A tyrosine stands on the helical face of the target, a four helix bundle protein from a Gemmatimonadaceae bacterium. Its ring offers a surface for nonpolar packing, and its hydroxyl a partner for hydrogen bonding.

The target sequence, which may be one domain of the protein, is: MRYWGVHNFRKLTVWDRSRVFAQEVYVLTARVVRPEQRVVSAQLRRSALSIPANIAEGCGKASRAETVRYLEIACGSVAESEHHLQMAADLVILPSASCATLAEEASQLRKMLRALIARLPK

The starting design, a 65-residue minibinder, is: SSSEAEEELKDRVRKIFDGAKDAMDAFDRVDANEDLDSRFSPEAVFRAFTQVHADRLEARQRRES

Folding the sequences together gives this model.
């Protein structure tokens, strides 16, 4: 039994876009071969993957409070991804143009998640 | 074949999920796995992870309904 009326998270636009975002991060960071740079790339991969994972987990929860909790974790992971993208660009670990493109997508994901939370029934 | 390789990858990921505390723990283990990293493309690994996670959530929801 689930609180949120979405039967299949795969049909949520925000889930699908966050999955694509995380895939692009995963592929982009595969270029990082220097051991000293792997910490930043691993942190970025993890925060990026956390977005779709927590959206999907939230869809299956029985209460509003648990659904919101998982969507808020996803929001925090978006912010964390934006931070890591900025650091990767500043430290010249990843191309700044690629980081800027992904940061813009992260900004859109944040807007979509906030709108979704605001629309959830009481 | 590529289909057989994808099946093997999914089986490996399922096994990691079975031993993991949650999906993010499973991801950490997948991402740290050097054998998977050397044998499969990043795209394939990410796709397998996402598919296995989604399948496990769906199966759990069926048992609870």
């Amino acid at each position: 039994m689930r609180y949120w009326g979405v039967h299949n998270f795969r049909k949520l636009t925000v889930w699908d876009r966050s999955r694509v975002f995380a895939q692009e991060v995963y592929v982009l960071t595969a270029r990082v071969v220097r051991p000293e740079q792997r910490v930043v790339s691993a942190q970025l991969r993890r925060s990026a993957l956390s977005i779709p994972a927590n959206i999907a987990e939230g869809c299956g929860k029985a209460s509003r409070a648990e659904t919101v909790r998982y969507l808020e974790i996803a929001c925090g992971s978006v912010a964390e991804s934006e931070h890591h993208l900025q650091m990767a660009a500043d430290l010249v670990i990843l191309p700044s143009a690629s980081c800027a493109t992904l940061a813009e997508e992260a900004s859109q994901l944040r807007k979509m998640l906030r709108a979704l939370i605001a629309r959830l029934p009481k | 074949s590529s289909s057989e390789a994808e099946e093997e990858l999914k089986d490996r990921v399922r096994k990691i999920f079975d031993g993991a505390k949650d999906a993010m723990d499973a991801f950490d283990r997948v991402d740290a796995n050097e054998d998977l990293d050397s044998r499969f493309s990043p795209e394939a690994v990410f796709r397998a992870f996402t598919q296995v996670h989604a399948d496990r959530l769906e199966a759990r929801q069926r048992r609870e309904s």

All structures and outcomes here are computed, so every statement about binding is a prediction, not a measurement.

The tyrosine is Y26. The binder surrounds it with F27 and D31 from helix 2 and P42, V45 and F46 from helix 4. Helix 4 then runs on toward the target's F9 and R10. Each mutant carries replacements in the binder and is compared with the template, the best design up to that point.

## Mutant 1: E64K

E64K leaves predicted binding unchanged. Near the end of helix 4, the glutamate only grazes the target's M1, and the lysine only grazes its G60. So peripheral a position appears indifferent to charge reversal. The starting design remains the template.

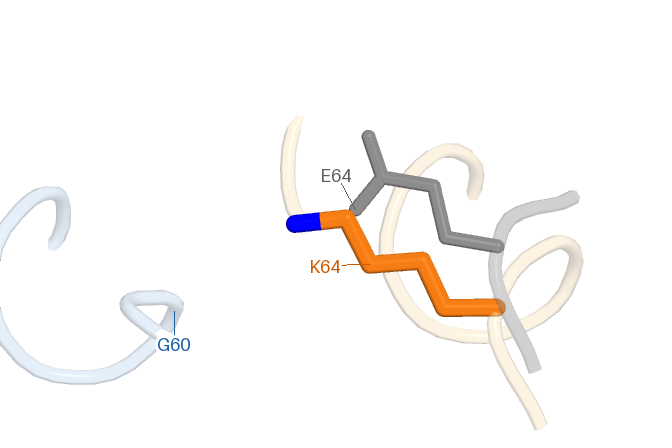
E64K beside the target's G60, with the old side chain in gray, the new one in orange and target residues in blue. These views use one predicted model apiece and draw its polar contacts as dashes; the discussion ignores those that don't recur across predictions.

## Mutant 2: L57N

L57N ranks far worse and is dropped. The leucine in helix 4 lies against the target's F9 and A56, whereas asparagine keeps only F9. The binder's H53 also loses its hydrogen bond to target E57, and its F46 leaves target R19. A polar amide is probably a poor match for this nonpolar patch, where it gives up water for little return.

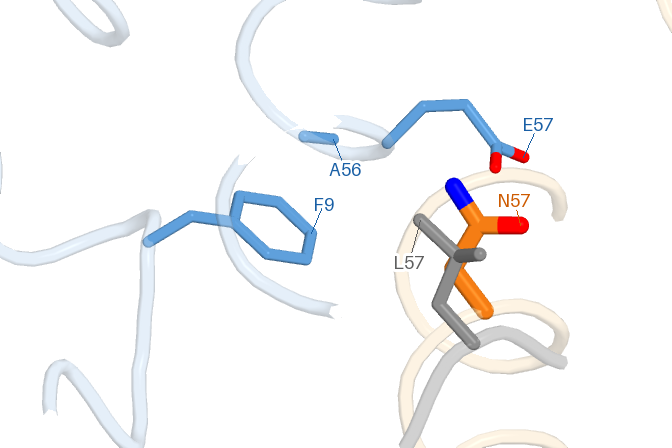
L57N with the target's F9, A56 and E57.

## Mutant 3: E58K/E64W

Predicted binding is reduced for E58K/E64W, and neither replacement is kept. In helix 4, the binder's E58 forms a salt bridge with the target's R10, while lysine finds no lasting partner. The tryptophan settles against target G60, as does the binder's Q61. Exchanging an ion pair for a like charge is a plausible cause, though the two effects are not separated.

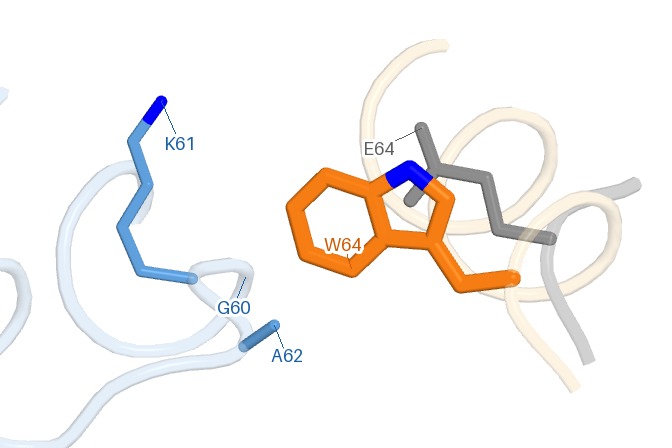
E64W with the target's G60, K61 and A62.

## Mutant 4: P42F/A54E

P42F/A54E is predicted to bind worse, so the template stands. The proline in helix 4 fits against the target's Y26, V27 and A30, and phenylalanine loses V27. Farther along, the alanine touches target F9, while glutamate also reaches W15 and makes a salt bridge with R10. Meanwhile the binder's E43 leaves V27 and its L57 leaves F9. The lost packing may outweigh the new ion pair, but either replacement could be responsible.

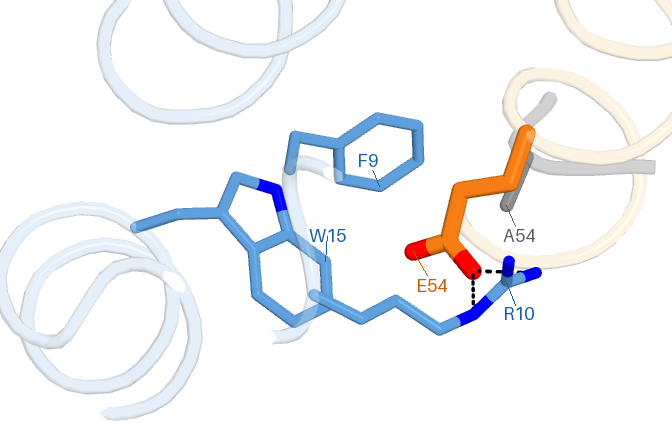
A54E with the target's F9, R10 and W15.

## Mutant 5: D28E/F46L

D28E/F46L ranks worse and is set aside. In helix 2, glutamate preserves the aspartate's salt bridge with target R46 but not its packing there, and the binder's F27 also slips off that arginine. In helix 4, F46 spans the target's R19, A22, Q23, Y26 and L49, whereas leucine misses R19 and L49. Both chemically conservative replacements thus thin the interface, and their shares of the loss are unknown.

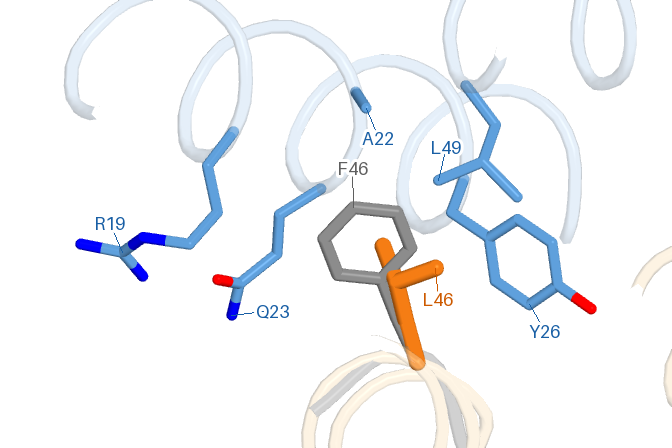
F46L with the target's R19, A22, Q23, Y26 and L49.

## Mutant 6: F27E

With F27E, predicted binding is greatly reduced, and the phenylalanine stays. Its ring projects from helix 2 among the target's Y26, R45, R46 and L49. The mutant cannot be placed reliably on the target, so its contacts are unknown. Nearby arginines might seem to invite a carboxylate, but burying a charge beside Y26 and L49 probably costs too much.

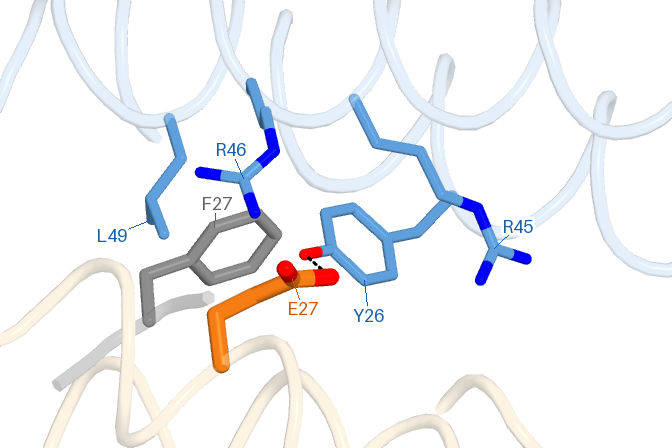
F27E with the target's Y26, R45, R46 and L49.

## Mutant 7: F49Y

F49Y improves predicted binding and becomes the template. Either ring rests against the target's L49 from helix 4, and the added hydroxyl makes no evident hydrogen bond to the target. The only other change is that the binder's F46 loses target R19. These contacts do not explain the gain.

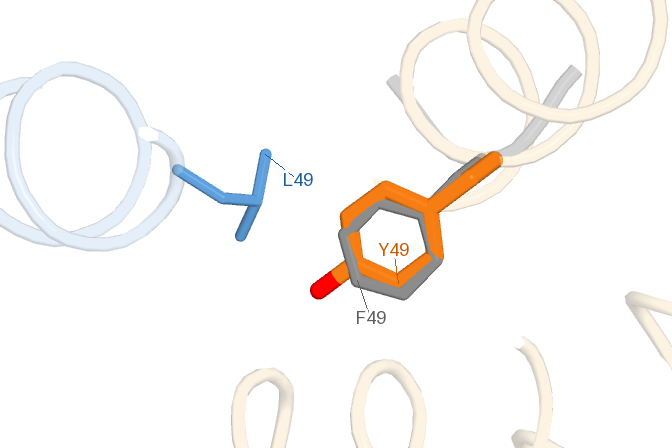
F49Y beside the target's L49.

## Mutant 8: R60Y

R60Y is predicted to bind worse and is not retained. The arginine in helix 4 forms a salt bridge with target E57, while also lying near the like charge of target K61. Tyrosine holds no consistent contact, although the binder's V45 gains one with target Y26. A bulky ring without a partner may be unfavorable here, but the cause is uncertain.

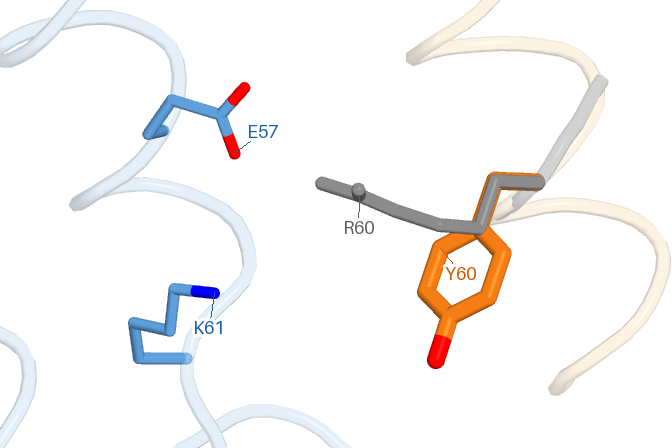
R60Y with the target's E57 and K61.

## Mutant 9: T50S

T50S ranks better and joins F49Y in the template. The threonine in helix 4 has no persistent target contact, and serine merely brushes target R19. Elsewhere, the binder's D31 gains a hydrogen bond to target Y26, and its Q61 bonds to the backbone of target A56 and meets G60. In exchange, the binder's M24 leaves target S50, and its F27 and D28 lose packing against target R46. Removing a methyl group may let the binder settle differently, making the benefit indirect.

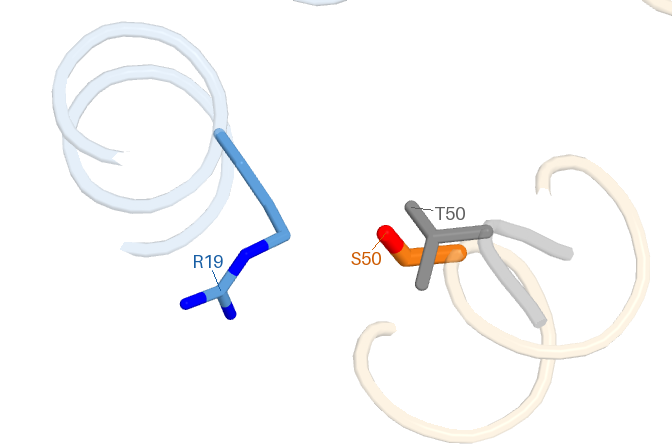
T50S beside the target's R19.

## Mutant 10: M24F/L57V

Predicted binding is unchanged for M24F/L57V, which is not adopted. In helix 2, phenylalanine keeps the methionine's contacts with the target's R46 and L49 and adds S50. Valine at binder position 57 keeps target F9 but loses A56, and the binder's A54 gains target W15. Since asparagine also lost A56 and fared far worse, nonpolar character may matter more than reach at 57, unless M24F masks a cost.

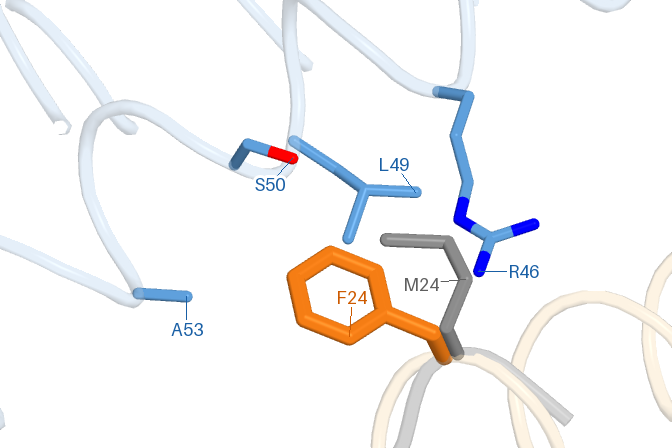
M24F with the target's R46, L49, S50 and A53.

## Mutant 11: M24F

M24F alone ranks about level with the template, which stays as it is. The ring again adds target S50, and the binder's F27 regains target R46, with no evident benefit. Comparison with the preceding mutant suggests that L57V is also roughly neutral.

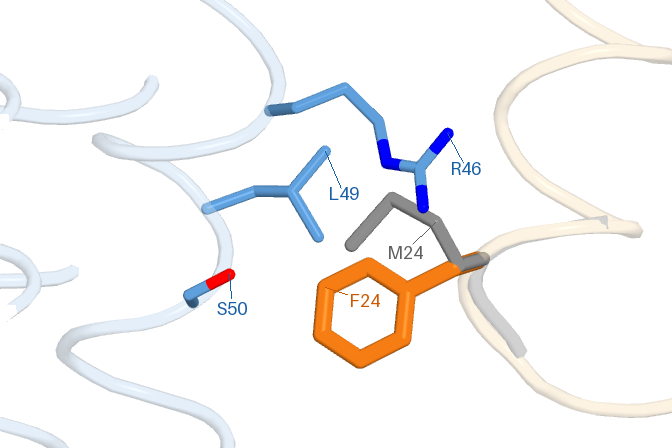
M24F with the target's R46, L49 and S50.

## Mutant 12: M24W/A54Y

M24W/A54Y is predicted to bind better, and both replacements enter the template. Tryptophan gives up the methionine's contact with target R46 and lies across L49, S50 and A53. Where alanine touches only target F9, tyrosine fits among F9, W15, P52, A53 and A56, with hydrogen bonds involving the backbone to R10 and A53.

The binder's L57 and E58 gain packing against the target's E57 and F9, respectively, while its P42 loses target V27. The tyrosine appears to fill a largely nonpolar hollow while satisfying polar groups, but this mutant alone cannot divide the credit.

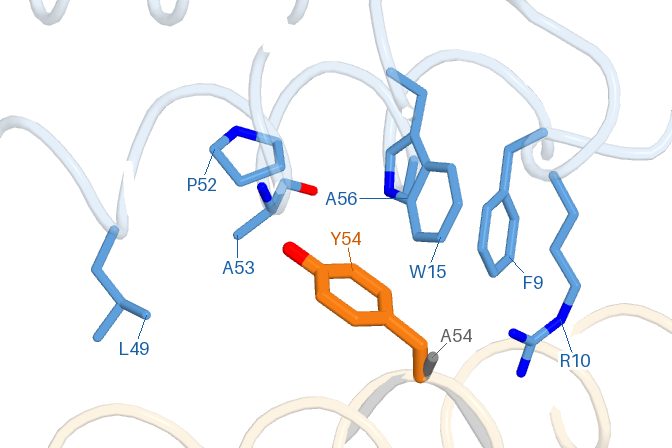
A54Y with the target's F9, R10, W15, L49, P52, A53 and A56.

## Mutant 13: F27L/Y54A

F27L/Y54A ranks far worse and is discarded. Leucine keeps the target's L49 but loses Y26 and R45, and alanine keeps only F9 of the tyrosine's partners. The binder's W24 and E58 also lose packing against target A53 and F9, respectively, and its Q61 loses a backbone hydrogen bond to target R2. Two rings are removed at once, so either could account for the fall.

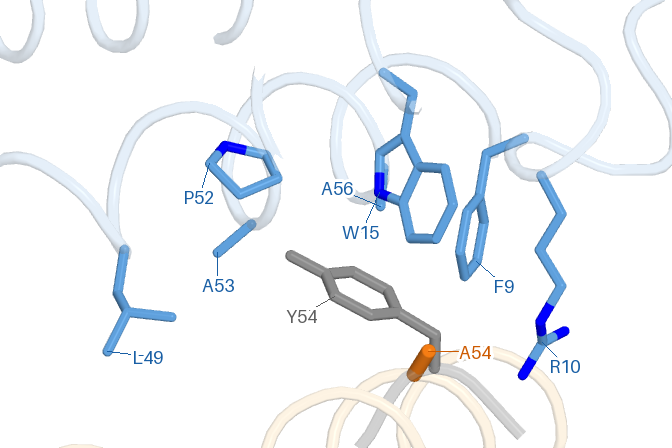
Y54A with the target's F9, R10, W15, L49, P52, A53 and A56.

## Mutant 14: R60V

R60V makes no appreciable difference to predicted binding, and the template keeps arginine. Valine gives up the salt bridge with target E57 and finds no other partner, while the binder's L57 also leaves E57. The bridge therefore seems dispensable. The earlier loss with R60Y may reflect the tyrosine itself, or the different template.

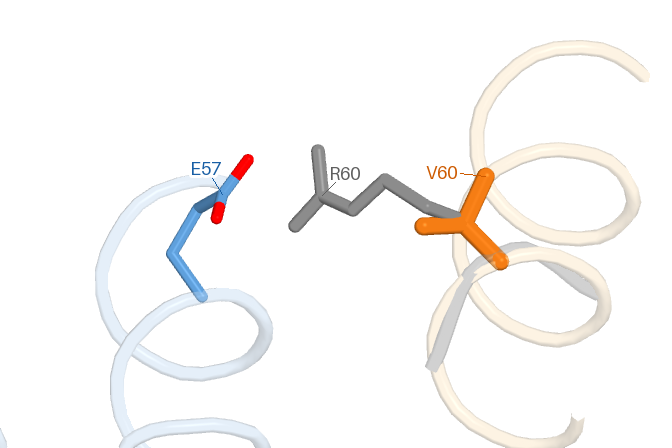
R60V beside the target's E57.

## Mutant 15: E43N/Y54A

For E43N/Y54A, predicted binding is sharply reduced, and the template is retained. Asparagine in helix 4 keeps the glutamate's contact with target V27 and adds hydrogen bonding to Q23. Alanine touches the target's F9 and W15 but loses the tyrosine's other packing and its hydrogen bonds, and the binder's L57 and E58 lose packing too. Y54A is common to this large loss and that of mutant 13, making it the likely cause.

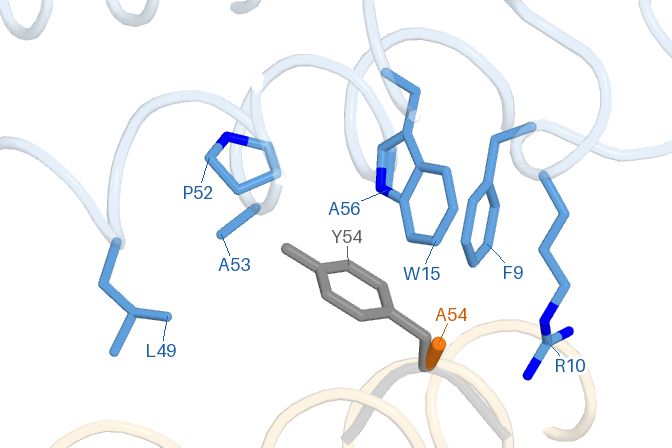
Y54A with the target's F9, R10, W15, L49, P52, A53 and A56.

## Mutant 16: F27L

F27L alone leaves predicted binding about the same and is not carried forward. Leucine again keeps only the target's L49, while the binder's V45 and P42 pick up target Y26 and V27, perhaps compensating. Given the result with glutamate, position 27 seems to need nonpolar character more than a ring. This also points to Y54A as the main source of the loss in mutant 13.

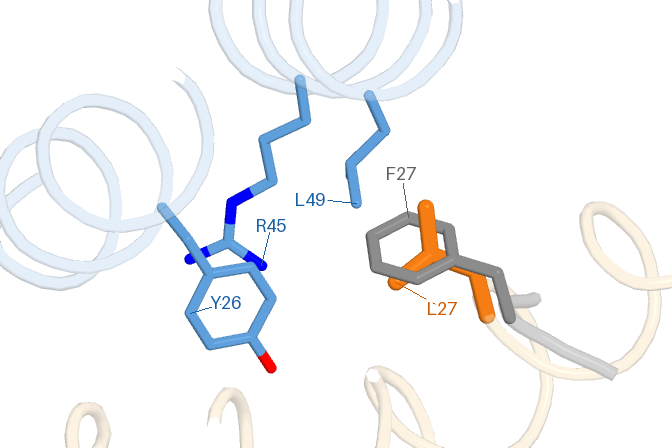
F27L with the target's Y26, R45 and L49.

## The resulting design

The best design is mutant 12, which carries M24W/F49Y/T50S/A54Y. It ranks far better than the start, and its interface is predicted with confidence.

Its sequence is: SSSEAEEELKDRVRKIFDGAKDAWDAFDRVDANEDLDSRFSPEAVFRAYSQVHYDRLEARQRRES

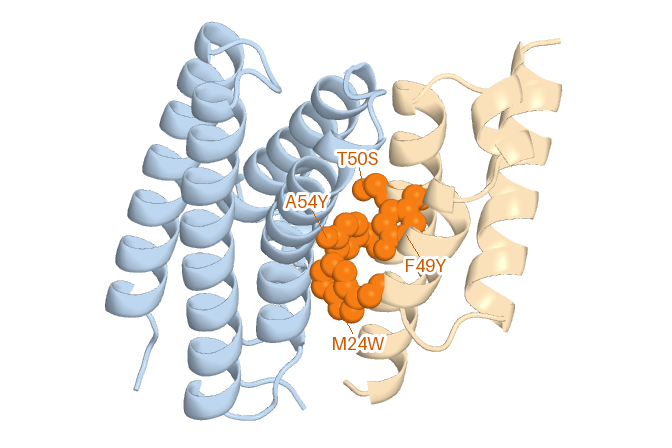
The final complex, with the target in pale blue, the binder in pale orange and the side chains that differ from the start as orange spheres.

The predictions favor a binder that covers two patches. At the first, binder Y54 fills the hollow lined by the target's F9, W15, P52, A53 and A56, with a nonpolar residue beside it at 57. At the second, around the target's Y26 and L49, they favor phenylalanine or leucine at binder position 27. P42 and F46 complete this patch and W24 lies between the two, although none of these three is tested singly. Tyrosine at 49 and serine at 50 help for less evident reasons.

The modelled interface also pairs the binder's D31 with target R45, and its D55 and E58 with target R10, so acidic side chains look appropriate there. Lysine at 64 and valine at 60 are tolerated. The predictions argue most strongly against a charge at 27, a polar amide at 57 and shrinking 54 to alanine, and also against tyrosine at 60.